Shaping a nanobody to a Thermaurantimonas aggregans thioesterase

The starting design, a single-domain antibody (nanobody), sits with its CDR1 and CDR3 loops against the thioesterase's N-terminal region, CDR2 beside a strand and its adjoining loop, and its framework along a neighbouring, partly charged surface. Every structure and outcome here is computational: the verdicts come from modelled interfaces, not assays.

Target: MEISKEELLRKFNERSRTTLMDTLHIQYTDVGPDYLVAEMPVGPQVHQPYGVLHGGATAALAESVGSAASALHIDRNTQQVYGIEISCNHLRSISEGKVVATAKAIHLGRSTHLWEIEVRDTEGKLISHCKLTNMVVSKRN

Starting binder: QVQLVESGGALVQPGGSLRLSCAASGFTFTFYLERWYRQAPGKEREWVAGMITGDESKSYEDSVKGRFTISRDDARNTVYLQMNSLKPEDTAVYYCNVFVDGDYWGQGTQVTVSS

Folding the sequences together gives this model.
């Protein structure tokens, strides 16, 4: 059996069907041991009233990629991850194309994960800089 | 069939070192997440370290960072956990895990750190 990066990412994206990630057309595009990358298209479906990317849509992208990244660092049989805080600094506007969010681990503790998420356009310009704190909790059985 | 077999667990004194091995069969090491977990008596299994096939980057739980090193030997389909400066709180059953289309687990190997 041979598994490519593309097949692993396809399985990540299958788990997003019929969720907010599917509604926003968020796609996971790269994965590593301490990072995860996702994209979101920018168009009318995620615009705020003046025709630029809504900061709330960017925050949803950042939380999605950061929470999926955390899930790779728990025992999913006995643990789950909750986002407890997200901060986003929206630094540039964008009205079309796509944005790329990269979650990189700052801290992977027993009960707390901290992610830095940089959201960039396809030219590499920083659109938003975000930070997500996740709590790792036991599933009660 | 994917199979994982851990070995190398032992009784060791505090400050000592061990190298755990996880031999894998039934798949080609092209791209997947390789991880080590541990479970102390009466506690939940917790993530310890991870790497991805073909990538030099690695990740560690904070309490083991700087003391443990995950690595692999592609020719032998084997993942290692080098454990240095061992402490009594490192006592646990250690499991290797491969994430491909789901989680695959080994049976575990016992590490005991005691005077």
């Amino acid at each position: 059996m041979e598994i490519s990066k593309e097949e692993l990412l396809r399985k990540f994206n299958e788990r997003s069907r019929t969720t907010l990630m599917d509604t926003l057309h968020i796609q996971y595009t790269d994965v590593g041991p301490d990072y995860l990358v996702a994209e979101m298209p920018v168009g009318p479906q995620v615009h705020q009233p003046y025709g630029v990317l809504h900061g709330g849509a960017t925050a949803a992208l950042a939380e999605s990629v950061g929470s999926a990244a955390s899930a790779l660092h728990i025992d999913r049989n006995t643990q789950q991850v909750y986002g407890i805080e997200i901060s986003c600094n929206h630094l540039r506007s964008i009205s079309e194309g796509k944005v790329v969010a990269t979650a990189k681990a700052i801290h992977l503790g027993r009960s707390t994960h901290l992610w830095e998420i940089e959201v960039r356009d396809t030219e590499g310009k920083l659109i938003s800089h975000c930070k997500l704190t996740n709590m790792v909790v036991s599933k009660r059985n | 069939q994917v199979q994982l077999v851990e070995s190398g667990g032992a009784l060791v004194q505090p400050g000592g070192s061990l190298r755990l091995s996880c031999a894998a069969s039934g798949f080609t090491f092209t791209f997947y997440l390789e991880r080590w977990y541990r479970q102390a008596p009466g506690k939940e299994r917790e993530w310890v370290a991870g790497m991805i096939t073909g990538d030099e980057s690695k990740s560690y739980e904070d309490s083991v960072k700087g003391r443990f090193t995950i690595s692999r030997d592609d020719a032998r389909n084997t993942v290692y956990l080098q454990m240095n400066s061992l402490k009594p709180e490192d006592t646990a059953v250690y499991y290797c895990n491969v994430f491909v289309d789901g989680d695959y687990w080994g049976q575990g190997t016992q590490v005991t750190v005691s005077s």

Numbering runs sequentially along each chain rather than following an antibody scheme. Swaps are always in the binder, and each variant is made from, and compared with, the best design so far.

Variant 1. Binder F31, in CDR1, makes a backbone hydrogen bond with target I3 and packs against K5, L8 and V31. Binder F99, in CDR3, touches target L8, F12 and R76. Is binding worse or better with F31R and F99Y? Prediction: worse, with no reliable pose. Both swaps bring polar groups to a largely oily patch, and either could be responsible.

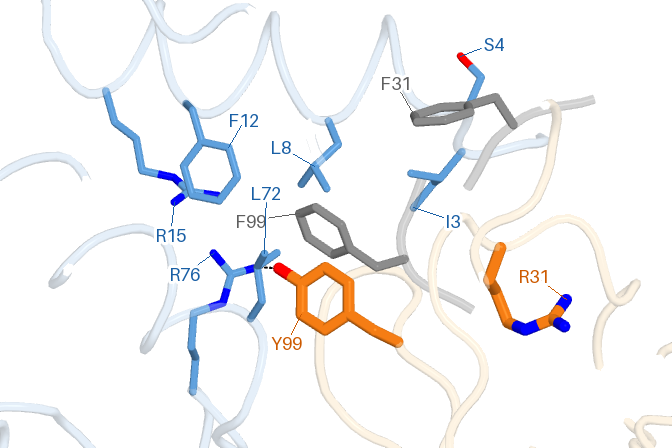
F31R and F99Y near target I3, L8, F12 and R76, with old side chains gray, new ones orange and target residues blue. Throughout, dashed lines are the polar contacts of just the one model drawn; a bond that most other predictions lack is treated as absent in the text.

Variant 2. How does F31L alone, replacing the ring against target K5, L8 and V31, affect complex formation? Prediction: it is disfavoured, and the binder has no settled position. Leucine is still hydrophobic, so the ring's size or flat shape probably matters.

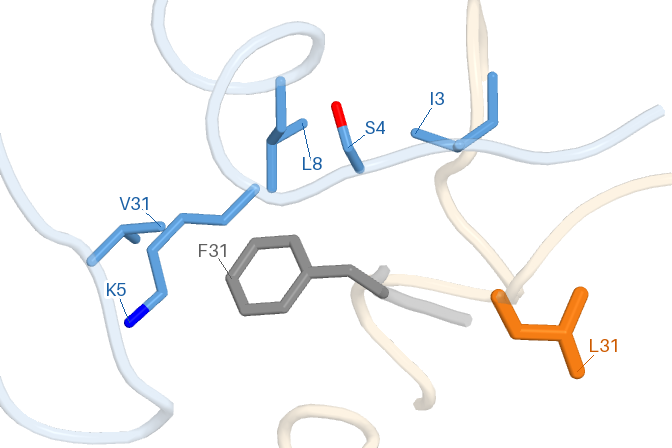
F31L overlaid on the earlier pose, near target I3, K5, L8 and V31.

Variant 3. Binder D55, in CDR2, only grazes target P33 and Y35. Does D55E sacrifice binding strength? Prediction: no, strength improves. E55 hydrogen-bonds to target Y35, although binder I52 loses target V31. The extra methylene probably brings the carboxylate within reach. D55E is carried forward.

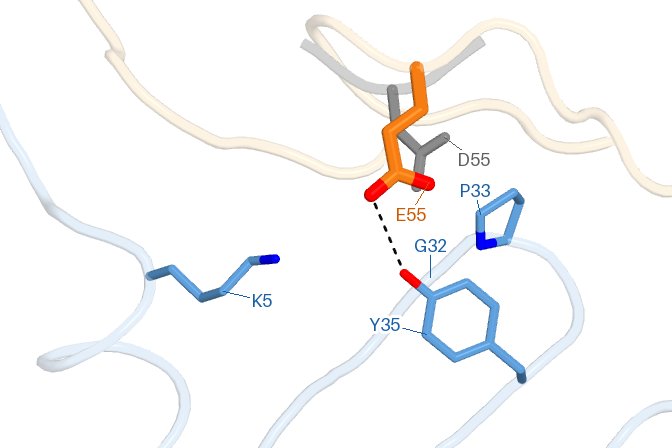
D55E near target K5, P33 and Y35.

Variant 4. Binder R35, in CDR1, hydrogen-bonds to the backbone of target L72 but lies near the like-charged R76. Binder S57, in CDR2, brushes target P33. What do R35L and S57R do to affinity? Prediction: they lower it sharply, leaving no dependable pose. Leucine cannot make that side-chain hydrogen bond, and the new arginine may crowd the target loop, but their effects cannot be separated.

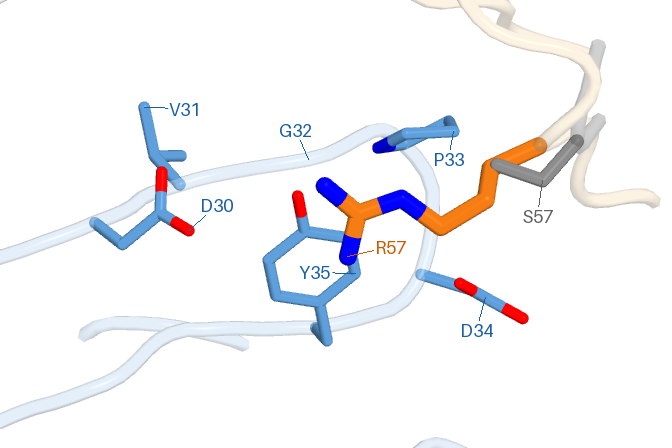
S57R overlaid on the earlier pose, near target P33, D34 and Y35.

Variant 5. Binder I52, in CDR2, rests on target P33. Is I52L a good or bad idea for binding? Prediction: neither, binding holds about steady. L52 only skims target K5, V31, G32 and P33, and binder F31 loses target V31. Similar size and chemistry may explain the tolerance. I52 stays.

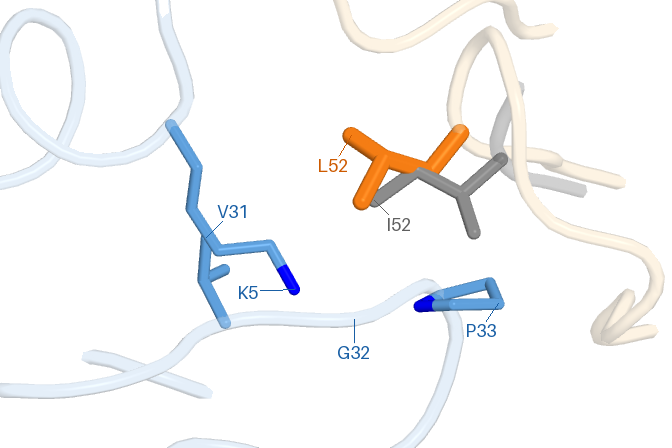
I52L near target K5, V31, G32 and P33.

Variant 6. Binder T28, in CDR1, lightly touches target M1 and E2, while binder D101, in CDR3, lies against target K11. Is binding worse or better with T28V and D101N? Prediction: much worse, with no convincing placement. Removing a negative charge beside the lysine may hurt, as may losing threonine's hydroxyl.

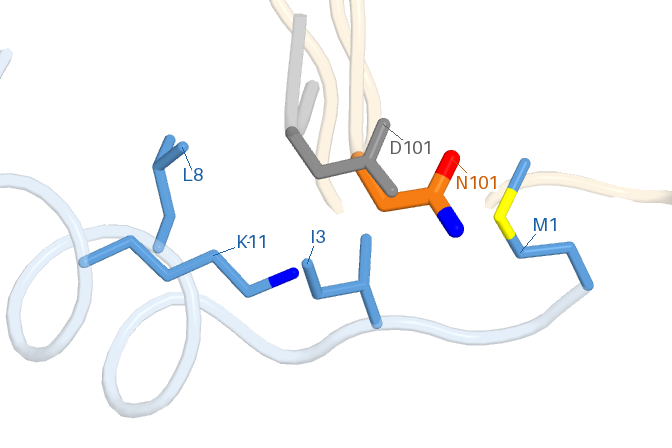
D101N overlaid on the earlier pose, near target I3, L8 and K11.

Variant 7. Binder F29, in CDR1, packs against target M1 and I3, and binder E55 hydrogen-bonds to target Y35. How do F29Y and E55P affect complex formation? Prediction: it is strongly disfavoured, and the pose becomes uncertain. Proline removes the carboxylate and constrains the backbone, making it a plausible but unproven cause.

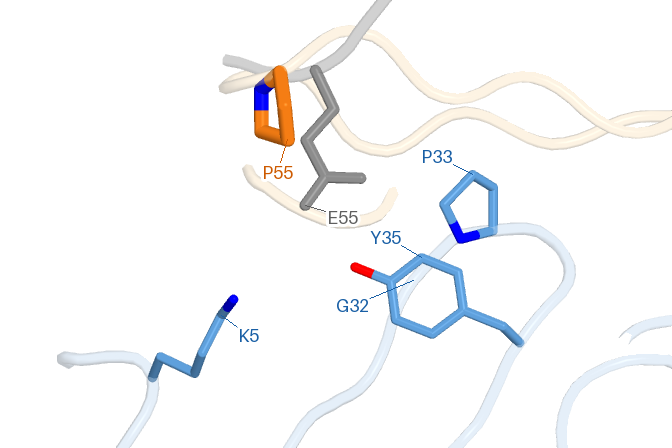
E55P overlaid on the earlier pose, near target K5, P33 and Y35.

Variant 8. Binder Y104, in CDR3, has no lasting contact with the target. Does Y104S sacrifice binding strength? Prediction: yes, a great deal, and no reliable pose emerges. Contacts do not explain this, though the ring may support the loop's shape.

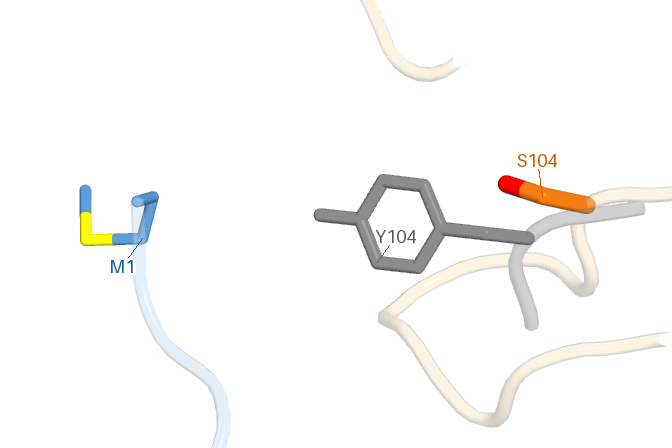
Y104S with target M1.

Variant 9. In CDR1, binder F29 touches target M1 and I3, while binder L33 now has no consistent partner. What do F29Y and L33F do to affinity? Prediction: they raise it. Y29 keeps target I3, and F33 reaches target L8, V31 and L72. The larger ring may fill a hydrophobic gap, although neither swap is tested alone. Both are carried forward.

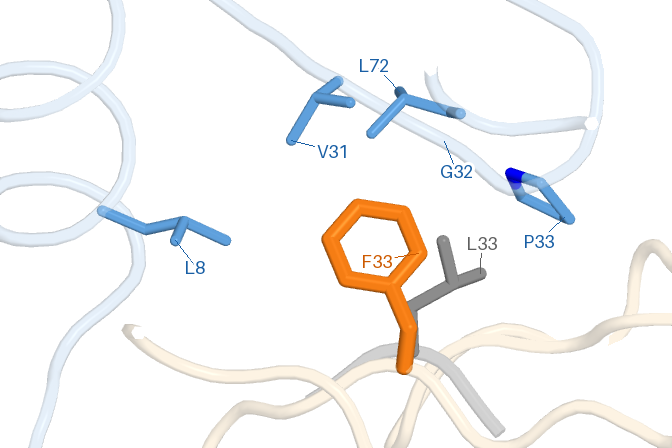
L33F near target L8, V31, P33 and L72.

Variant 10. Binder F31 holds the backbone of target I3 and packs against S4, K5, L8 and V31. Binder F33 touches target L8, V31 and L72. Are F31P and F33L a good or bad idea for binding? Prediction: a bad idea, binding drops steeply. P31 has no stable contact, and L33 only grazes target L8 and L72. Binder Y32 takes up target S4, K5 and L8, but binder T30, S59 and F99 lose target E2, D34 and F12, respectively. One ring apparently cannot replace the two removed.

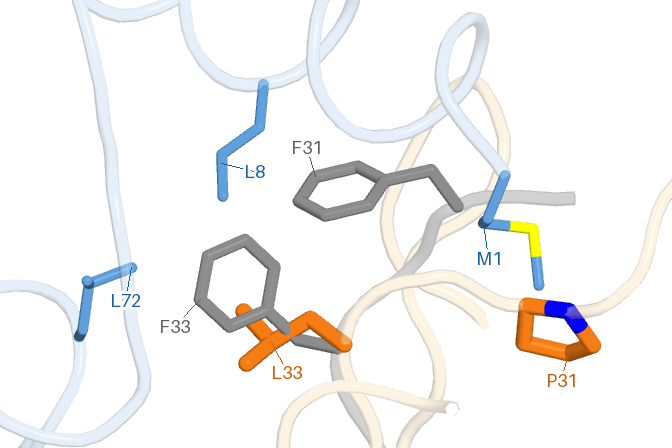
F31P and F33L near target M1, L8 and L72, with the earlier binder overlaid on the new pose.

Variant 11. Binder T28 brushes target M1 and E2. Binder D101 touches target I3 and forms a salt bridge with K11. Is binding worse or better with T28P and D101Y? Prediction: far worse, without a trustworthy pose. Tyrosine cannot keep the salt bridge, and proline may distort CDR1, so either could account for it.

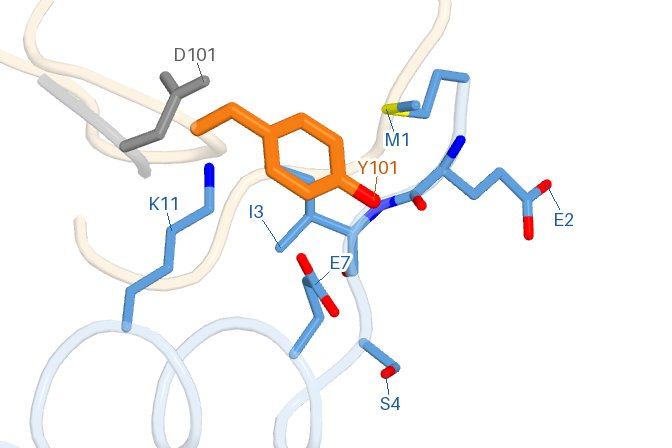
D101Y overlaid on the earlier pose, near target I3, E7 and K11.

Variant 12. Binder K58, in CDR2, makes only glancing contact with target P33 and D34. How does K58D affect complex formation? Prediction: it is strongly disfavoured. D58 still grazes target P33, so contacts say little about so large a change. Repulsion from the acidic target D34 is one possibility.

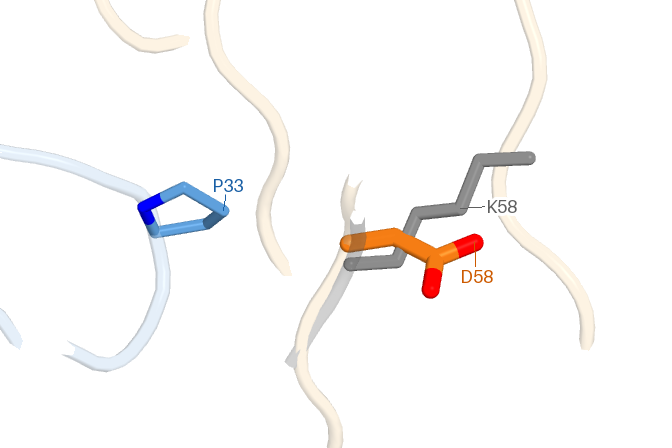
K58D near target P33.

Variant 13. Binder G50, in CDR2, just reaches target P33, and binder F99 packs against target F12 and L72. Do G50N and F99I sacrifice binding strength? Prediction: yes, heavily, with no settled pose. There may be no room for a side chain at position 50, or isoleucine's early branch may fit poorly at 99.

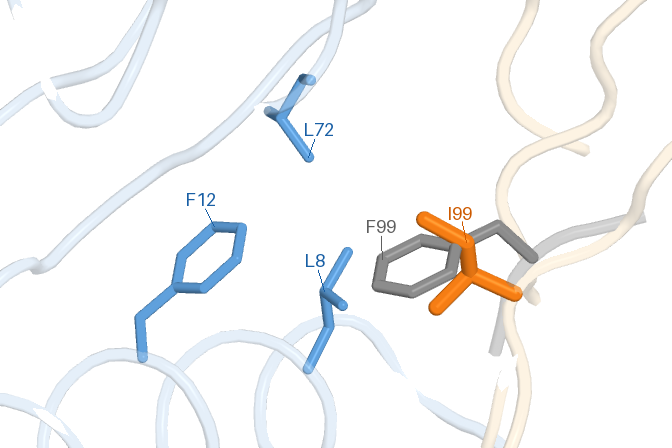
F99I near target L8, F12 and L72.

Variant 14. Binder F31 still meets target I3, S4, K5, L8 and V31. What does F31P alone do to affinity? Prediction: it lowers it sharply, and the binder cannot be placed reliably. This swap is thus damaging even without F33L, probably because proline lacks both the aromatic ring and a backbone NH for hydrogen bonding.

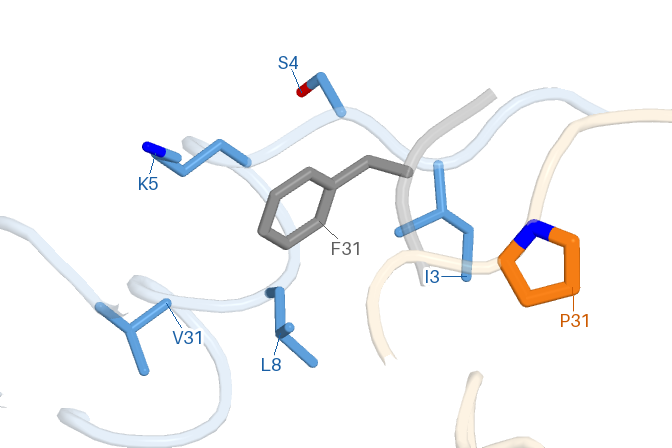
F31P overlaid on the earlier pose, near target I3, K5, L8 and V31.

Variant 15. Binder F99 lies against target F12 and L72. Is F99L a good or bad idea for binding? Prediction: a good idea, affinity rises. L99 packs against target L8 instead, and binder D101 loses its salt bridge with target K11. These contacts do not readily explain the gain, but a smaller hydrophobic side chain may fit more comfortably. F99L is carried forward.

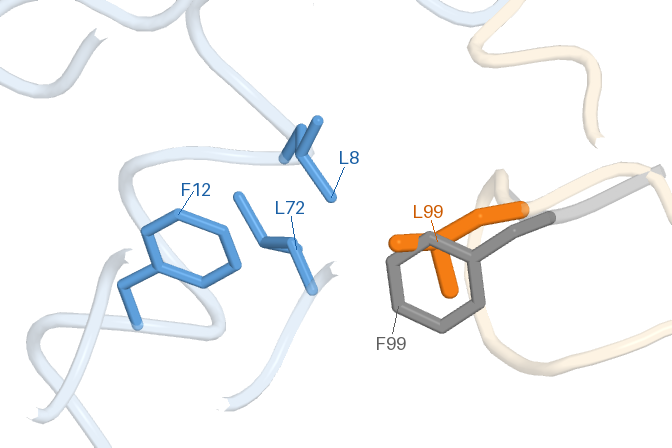
F99L near target L8, F12 and L72.

Variant 16. Binder Y29 rests on target M1 and I3. Is binding worse or better with Y29W? Prediction: neither, it is essentially unchanged. W29 makes no persistent target contact, suggesting that packing here contributes little. Y29 stays.

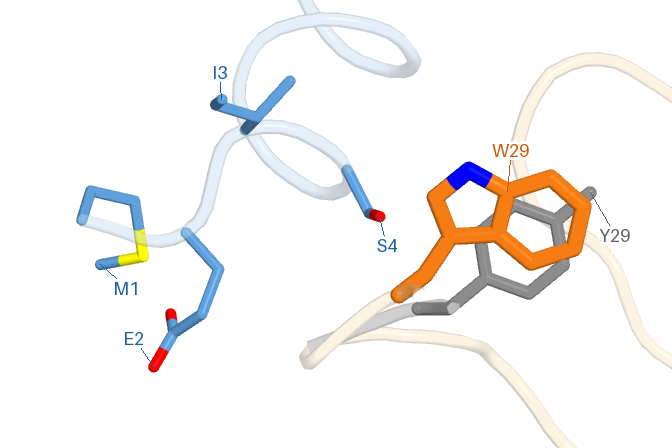
Y29W near target M1, E2, I3 and S4.

Variant 17. Binder F33 now packs against target P33 and L72, while binder D101 only brushes target K11. How do F33Y and D101N affect complex formation? Prediction: it is strongly disfavoured, with no credible pose. The added hydroxyl may be unwelcome among nonpolar neighbours, but D101N also appears in the much poorer variant 6 and could be responsible.

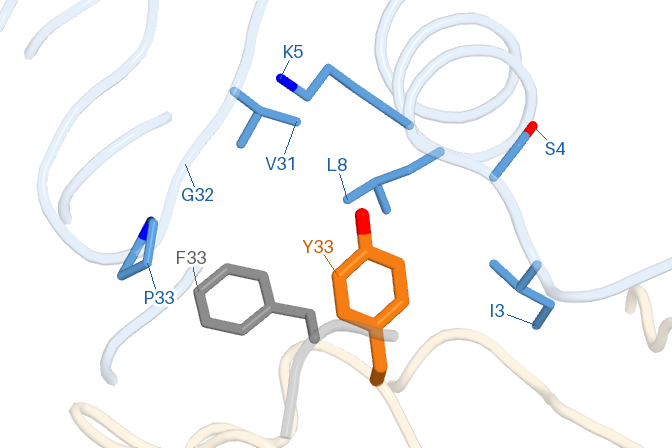
F33Y near target L8, V31, G32 and P33.

The best design overall is variant 15, carrying F29Y, L33F, D55E and F99L. It has a confidently modelled interface and is predicted to bind far better than the start.

Final binder: QVQLVESGGALVQPGGSLRLSCAASGFTYTFYFERWYRQAPGKEREWVAGMITGEESKSYEDSVKGRFTISRDDARNTVYLQMNSLKPEDTAVYYCNVLVDGDYWGQGTQVTVSS

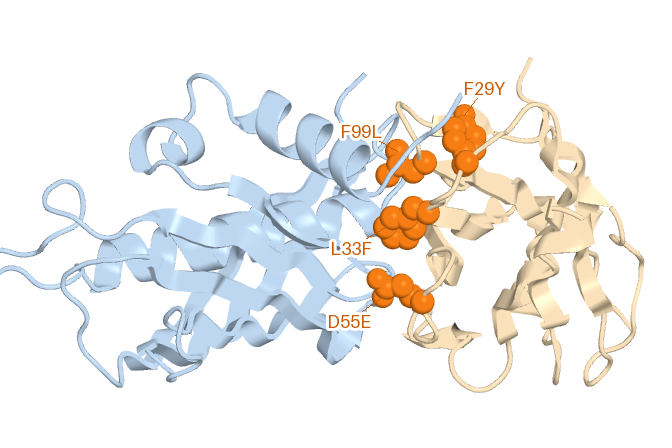
The final complex, with the target pale blue, the binder pale orange and side chains that differ from the start as orange spheres.

The predictions favour hydrophobic packing around target L8 and L72. That means phenylalanine at binder 31, with its backbone bonded to target I3, leucine at 99, and probably phenylalanine at 33. They also favour glutamate at binder 55, which in the final model hydrogen-bonds to target Y35 and forms a salt bridge with K5. Binder positions 29 and 52 tolerate the conservative swaps tried.

Other modelled contacts are retained but never tested singly. Binder R35 and Y37 hydrogen-bond to the target backbone at L72 and I74, binder R45 and E46 pair with target D75 and R110, and binder W47 covers target H73 and L108.

The predictions argue against leucine or proline at binder 31, aspartate at 58 and serine at 104. Replacing binder T28, R35, G50, S57 or D101 also calls for caution, although that evidence comes only from paired swaps.